Mutating a nanobody against a bacterial STAS/SEC14 domain-containing protein

Target sequence: MTPSTQLDFLDLSHRPDLGIVAARWTRPTASHELRAGYHEMLRYATSCDSCTRWLIDSRRRVQVDLRDVHWLTEEFYPTLRRHLNAHVYVAFLIAPYQAGHVHDDSLPALPYTHGDYCSLNQFVDEGEAVRWLVSRQA

Starting nanobody, numbered sequentially along the chain: QVKLEESGGGLVQAGGSLRLSCAASGRTSGIEAMGWFRQTPGKERELVAAIQLLGGATHYADSVKGRFTISRDNAKSTVYLQMNSLKPEDTAVYYCAAYDDRTFRLYWGPGTQVTVSS

Computed backbone of the complex, before any changes:
């Protein structure tokens, strides 16, 4: 039985029928909380048959911290390849106002790929995010 | 396809001031935050100041609060760092950074040297 560290700012769940783990931020976080949450997502996905399809619900996180973006892009995303030994697909679920522009979330976003190890995309609609994740590795 | 160009670095005596500028060009419509990092030899880059382009919220490293001010020009994708009461510890290469939330990329300028002499 894998020990679980439950965080009060992050809800984790697994849909094995879809091959998706879902991580839902429940409130805004400090930098140390955000980093702990991403590490817990990786631990959880590893315990879920090394799941490579992640839904991250960021609708309750309202601000980007440039420090955290720097950590994600330079440290965390590269770590995914080492731990999961596979390409990881991440769909961010966002509210329209979180995009920073009224119309940016109404336009299709192109997936962005970090090296050979992960692809990121963002959606306003959860059904579209799930369909995108399920269609990966077809 | 975002290009960042810094200007305003140089040599200044302790207690002096400098103003750095960073102009973003290219596909700037998705940039949601800009800011300044600095790096000394043998150390990791550290955030100095950041500004959210929507709403104008700012953040500062503790070591520069009260001395440095980040601001922006809404008509141009340009941010400024006013650096007052400079100390020798502020000597570093200062890098402009911009985050584009459509591409999930952090873009960097080439860096500008700031040297504060005793």
């Amino acid at each position: 039985m894998t020990p679980s560290t439950q965080l009060d700012f992050l809800d984790l769940s697994h849909r094995p029928d879809l091959g998706i783990v879902a991580a839902r931020w429940t409130r805004p976080t400090a930098s140390h909380e955000l980093r702990a949450g991403y590490h817990e997502m990786l631990r959880y996905a590893t315990s879920c048959d090394s799941c490579t399809r992640w839904l991250i619900d960021s609708r309750r996180r309202v601000q980007v911290d440039l420090r955290d973006v720097h950590w994600l892009t330079e440290e965390f995303y590269p770590t995914l390849r080492r731990h999961l030994n596979a390409h990881v697909y991440v769909a961010f679920l966002i509210a329209p106002y979180q995009a920073g522009h009224v119309h940016d979330d109404s336009l299709p976003a192109l997936p962005y790929t970090h090296g050979d190890y992960c692809s990121l995309n963002q959606f306003v609609d959860e059904g579209e995010a799930v369909r995108w994740l399920v269609s990966r590795q077809a | 396809q975002v290009k960042l160009e810094e200007s305003g670095g140089g040599l200044v005596q302790a207690g002096g001031s400098l103003r750095l500028s960073c102009a973003a060009s290219g596909r700037t419509s998705g940039i949601e935050a800009m800011g300044w990092f600095r790096q000394t030899p043998g150390k990791e880059r550290e955030l100095v100041a950041a500004i959210q382009l929507l709403g104008g919220a700012t953040h500062y490293a503790d070591s520069v609060k009260g001395r440095f001010t980040i601001s922006r020009d809404n008509a141009k994708s340009t941010v400024y760092l006013q650096m007052n009461s400079l100390k020798p510890e502020d000597t570093a290469v200062y890098y402009c950074a911009a985050y584009d939330d459509r591409t999930f990329r952090l873009y960097w300028g080439p860096g500008t040297q700031v040297t504060v002499s005793s």

All structures and binding outcomes described here were predicted by computation, and none was measured.

The first step introduced F104L+R105K into CDR3. Phe104 had rested against the target's Phe92, Tyr112, Leu120, Asn121 and Gln122, and Arg105 against its Tyr112. The variant was inferior by the score to the starting design, which remained the incumbent. Lys105 still met Tyr112, whereas the smaller Leu104 lost Tyr112 and Asn121. Reduced packing may have mattered, but either mutation could have been responsible.

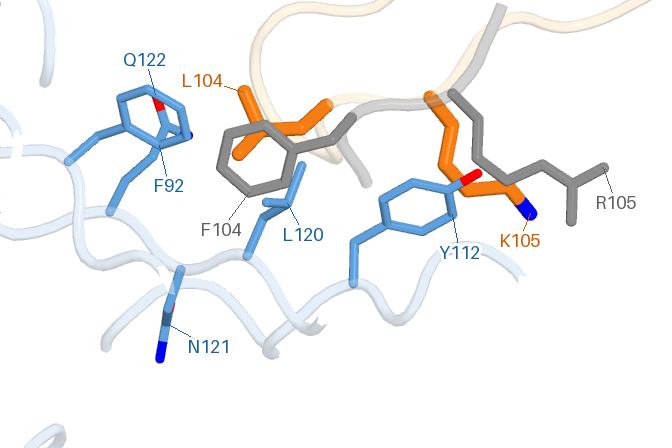
F104L+R105K beside target Phe92, Tyr112 and Leu120, with old side chains gray, new ones orange and target residues blue. The close-ups each come from a single predicted structure, whose polar contacts are dashed; a bond that most other predictions lack is treated as absent in the text.

R105I+L106Y again replaced the arginine on target Tyr112, along with a CDR3 leucine lying on the helical target residues Val69 and His70. By the score, this pair was far inferior. No reliable binding pose emerged, so crowding of the helix by tyrosine and the shorter reach of isoleucine remained conjectures.

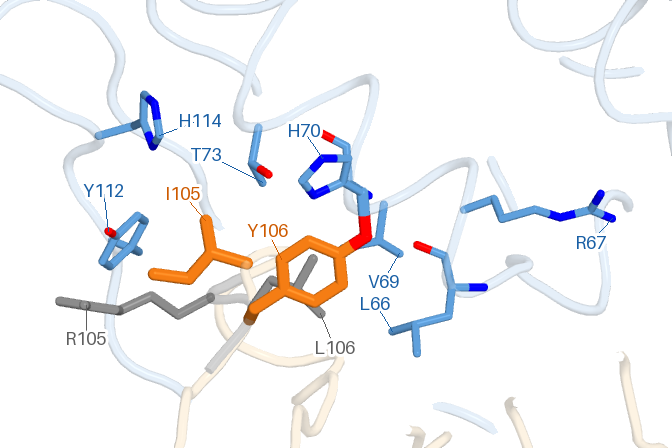
R105I+L106Y with target Val69, His70 and Tyr112.

Next came E32Q+D101R. Glu32 in CDR1 had touched target Val64, and Asp101 in CDR3 had hydrogen-bonded through its backbone to target Gln122. The result was superior by the score and became the incumbent. Both contacts survived, and Arg101 additionally packed against target Val102. The binder's Glu44 also no longer lay near the like-charged target Glu75. Longer reach at position 101 and the removal of acidic side chains plausibly helped, although their contributions could not be separated.

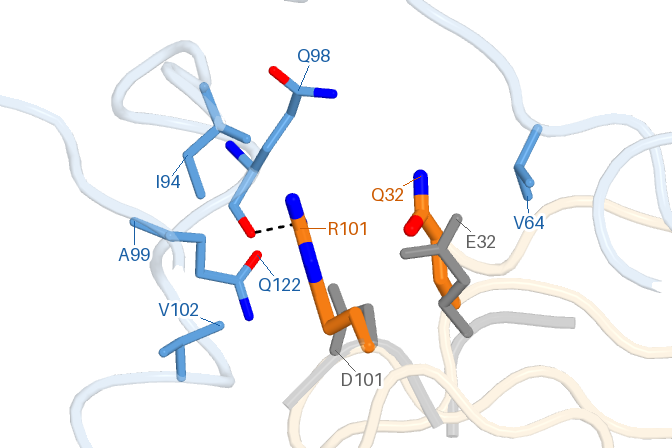
E32Q+D101R with target Val64, Val102 and Gln122.

S29H+A33G altered CDR1, where the backbone of Ser29 bonded to target His101 and Ala33 grazed target Val64 and Leu66. The score rated it inferior to the incumbent. His29 lay against target His103 without the earlier hydrogen bond, and Gly33 only brushed Leu66. The lost bond or the flexibility of glycine may have weakened the loop's predicted hold.

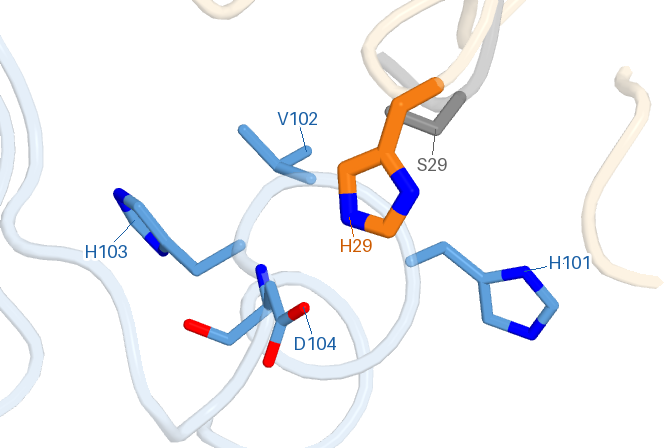
S29H near target His101 and His103.

Q32F+R101L placed hydrophobic residues where Gln32 met target Val64 and Arg101 met target Val102 and Gln122. This variant proved inferior by the score. Those contacts nevertheless persisted, and Phe32 added one with target His101. The contacts therefore did not explain the decline.

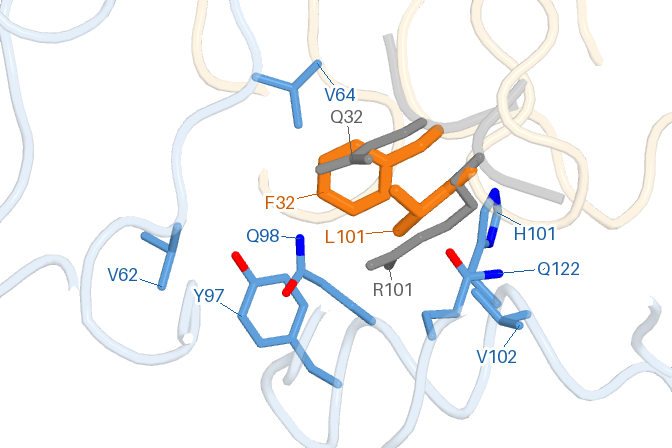
Q32F+R101L with target Val64, His101, Val102 and Gln122.

In A33Y+F104S, the CDR1 alanine bordering target Val64 and Leu66 was enlarged, while the CDR3 phenylalanine on the patch around target Phe92 and Leu120 became small and polar. The design scored as far inferior and could not be placed on the target with confidence. Serine presumably left that hydrophobic patch uncovered, and tyrosine may have lacked room.

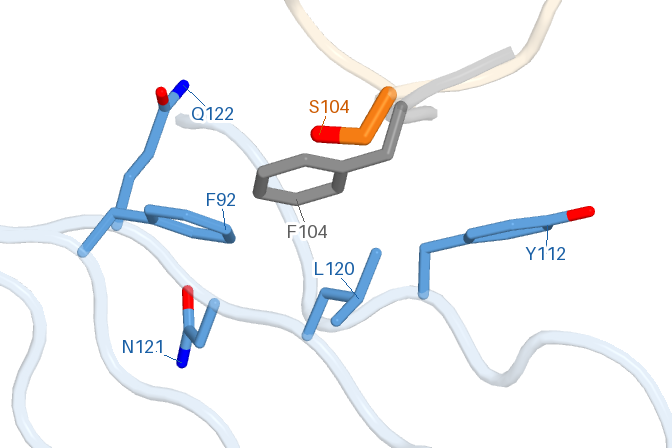
F104S with target Phe92, Tyr112 and Leu120.

R27E+R101K exchanged two arginines, one in CDR1 lying on target Leu107 and one in CDR3 contacting target Val102 and Gln122. The outcome was inferior by the score. Glu27 made no consistent contact. Lys101 kept the backbone bond to Gln122 and bonded to the backbone of target Gln98, but left Val102. Lost packing at either site could have outweighed the new bond.

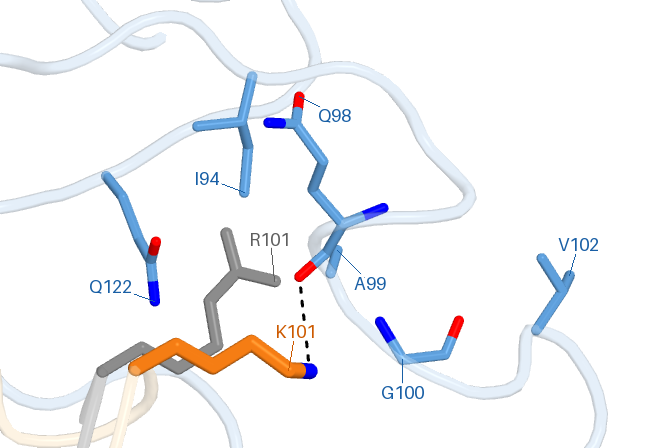
R101K with target Gln98, Val102 and Gln122.

The following step, T103N+R105W, concerned two CDR3 residues facing target Tyr112, which Thr103 skimmed and Arg105 packed against. Relative to the incumbent, it was far inferior by the score. Asn103 and Trp105 made much the same contacts as their predecessors, leaving the size of the loss unexplained. A larger aromatic side chain beside Tyr112 was evidently no guarantee of improvement.

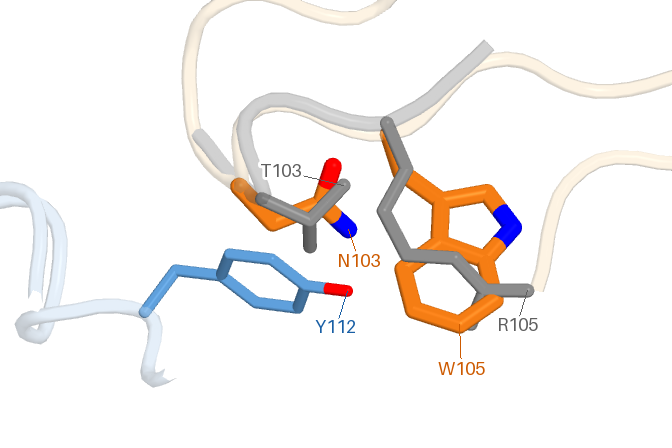
T103N+R105W beside target Tyr112.

R101I+F104W changed the arginine touching target Val102 and Gln122 and the phenylalanine covering the strands around target Phe92. The score judged the pair inferior. Ile101 shifted to target Ile94 and Gln98, giving up both former contacts. Trp104 kept Phe92 and Leu120, reached Ile94 and hydrogen-bonded to Gln122, but lost Tyr112 and Asn121. A branched residue and a bulkier ring may have seated the loop less well.

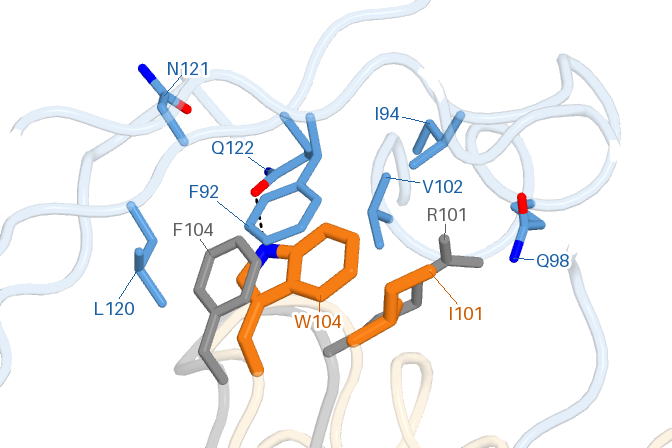
R101I+F104W with target Phe92, Ile94, Gln98 and Gln122.

R27K+A97Y replaced the CDR1 arginine on target Leu107 and an alanine at the base of CDR3 that just reached target Leu66. It was far inferior by the score, and the prediction settled on no dependable pose. A tyrosine ring may have been too large for the space beside Leu66, although the lysine could not be excluded as a cause.

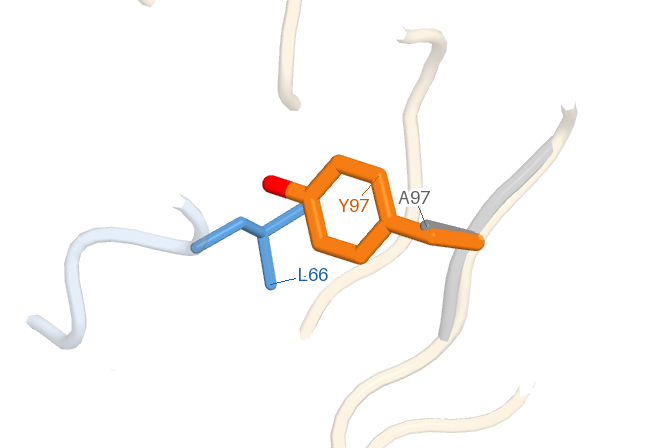
A97Y near target Leu66, with the variant overlaid on the earlier design's pose.

H59Q+R102W involved His59 in CDR2, marginally in contact with target Arg67, and Arg102 in CDR3, which lay on target Val102. The score was essentially unchanged, and the incumbent was retained. Gln59 formed a hydrogen bond to target Asp65, while Trp102 only grazed target Val102, Tyr112 and Gln122. A polar gain may have offset looser packing, or neither position mattered much.

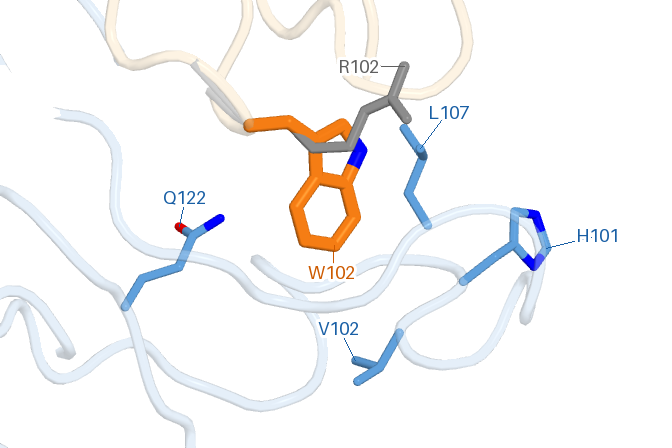
R102W near target His101, Val102, Leu107 and Gln122.

A97V+F104L modestly enlarged the alanine near target Leu66 and revisited the phenylalanine spanning target Phe92, Tyr112, Leu120, Asn121 and Gln122. Superior by the score, this design became the incumbent. Leu104 again lost Tyr112 and Asn121, but now reached target Leu110. Val97 still only brushed Leu66, yet the binder's Ala33, Phe37 and His59 gained packing on target Leu66, His70 and Arg67, respectively, while Phe37 left Arg67 and binder Leu54 left target Tyr97. Valine may have adjusted the fit against the helix. Since F104L had also appeared in an inferior design, its effect seemed to depend on, or be masked by, the accompanying mutations.

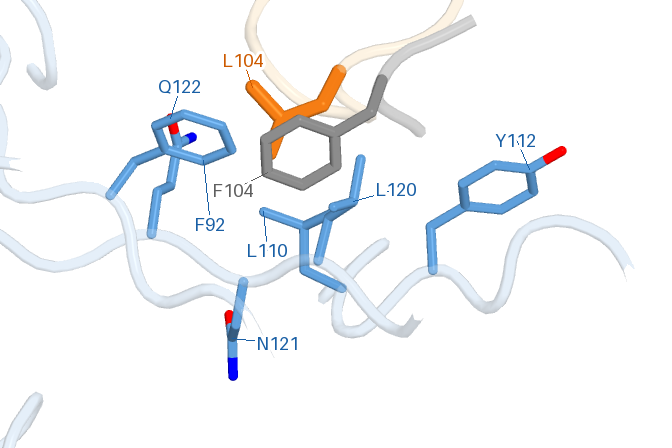
F104L with target Phe92, Leu110, Leu120 and Gln122.

Q52Y+Y99H was made on this new background. Gln52 in CDR2 had packed on target Gln63 and bonded to the backbone of target Val64, and Tyr99 in CDR3 had covered target Val64 and Val69. By the score, the variant was inferior. Tyr52 lost Gln63 but packed on Val64 and Asp65 and bonded to the backbones of Val64 and Leu66, while His99 kept both valines. The contacts offered no clear cause, though the smaller, more polar histidine may have covered the valines less effectively.

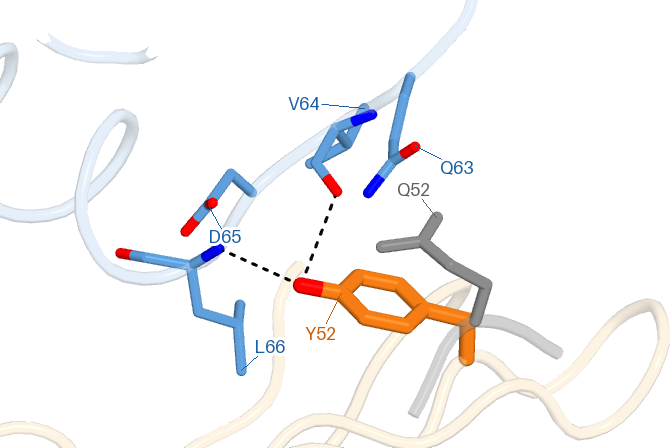
Q52Y with target Gln63, Val64, Asp65 and Leu66.

A57V+L106Y enlarged a CDR2 alanine at the edge of target Gln63 and the CDR3 leucine on target Val69 and His70. The pair emerged far inferior by the score. Val57 had no persistent contact, whereas Tyr106 extended to target Leu66 and Thr73 and hydrogen-bonded to His70. Both designs containing Tyr106 had thus fared very poorly, suggesting that the helix accommodated the ring badly despite the added contacts.

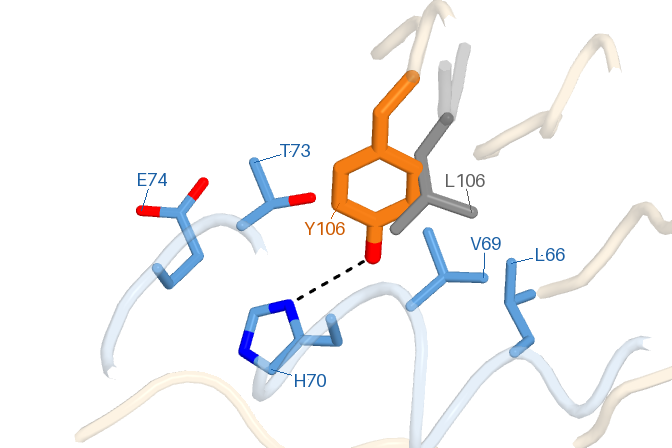
L106Y against target Leu66, Val69, His70 and Thr73.

Q32E+R102N restored glutamate at the CDR1 position touching target Val64 and replaced an arginine that by then only skirted target Val102, Leu107, Ala109, Leu110 and Gln122. It was about equal by the score, so the incumbent stood. Glu32 lightly touched target Val64 and Gln98, and Asn102 bonded to the backbone of target Gly100. This tolerance hinted that the earlier gain from E32Q+D101R owed more to Arg101.

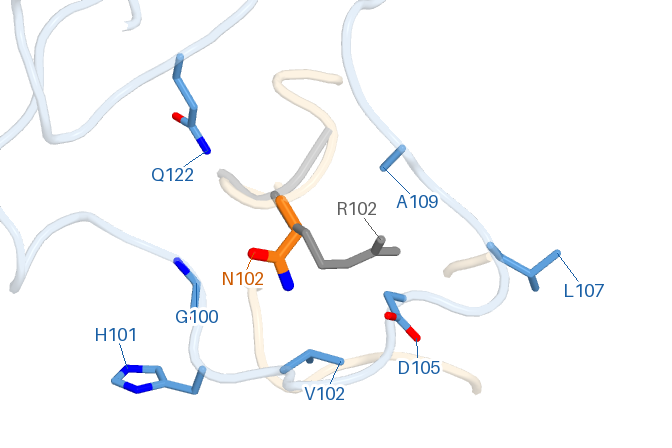
R102N near target Gly100, Val102 and Leu107.

The best design overall carried E32Q+A97V+D101R+F104L. It was far superior by the score to the starting nanobody, and its interface was predicted with confidence.

Final sequence: QVKLEESGGGLVQAGGSLRLSCAASGRTSGIQAMGWFRQTPGKERELVAAIQLLGGATHYADSVKGRFTISRDNAKSTVYLQMNSLKPEDTAVYYCVAYDRRTLRLYWGPGTQVTVSS

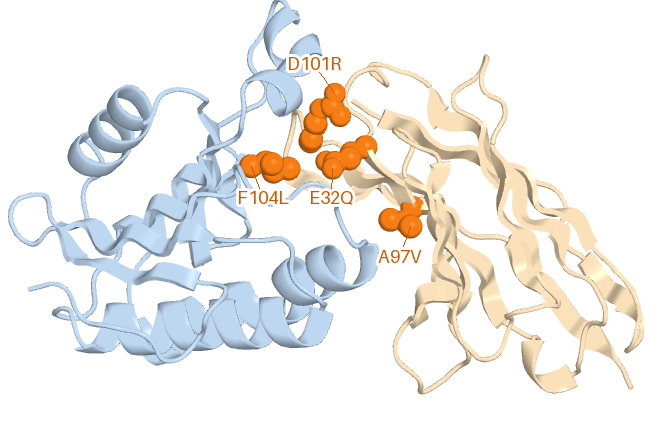
The final complex, with the target pale blue, the binder pale orange and side chains differing from the start as orange spheres.

The predictions favored a binder that covered two target surfaces. On the helix and its preceding loop, binder Ala33, Phe37 and Ala50 packed on target Leu66, Tyr99 on Val64 and Val69, Leu106 and Trp108 on His70, and Leu47 and His59 on Arg67, while Gln52 bonded to the Val64 backbone. On the strands, position 104 suited a hydrophobic residue, leucine in the best design, against target Phe92 and Leu120. Arginine was preferred at 105, beside target Tyr112, and at 101, where it packed on target Val102 and hydrogen-bonded to Gln98 and Gln122. Small nonpolar residues suited positions 33 and 97, while 102 tolerated varied side chains.

Because mutations always came in pairs, these preferences remained inferences. The predictions disfavored designs with tyrosine at 33, 97 or 106, serine or tryptophan at 104, or a replacement for Arg101 or Arg105, and additional contacts alone did not reliably signal stronger predicted binding.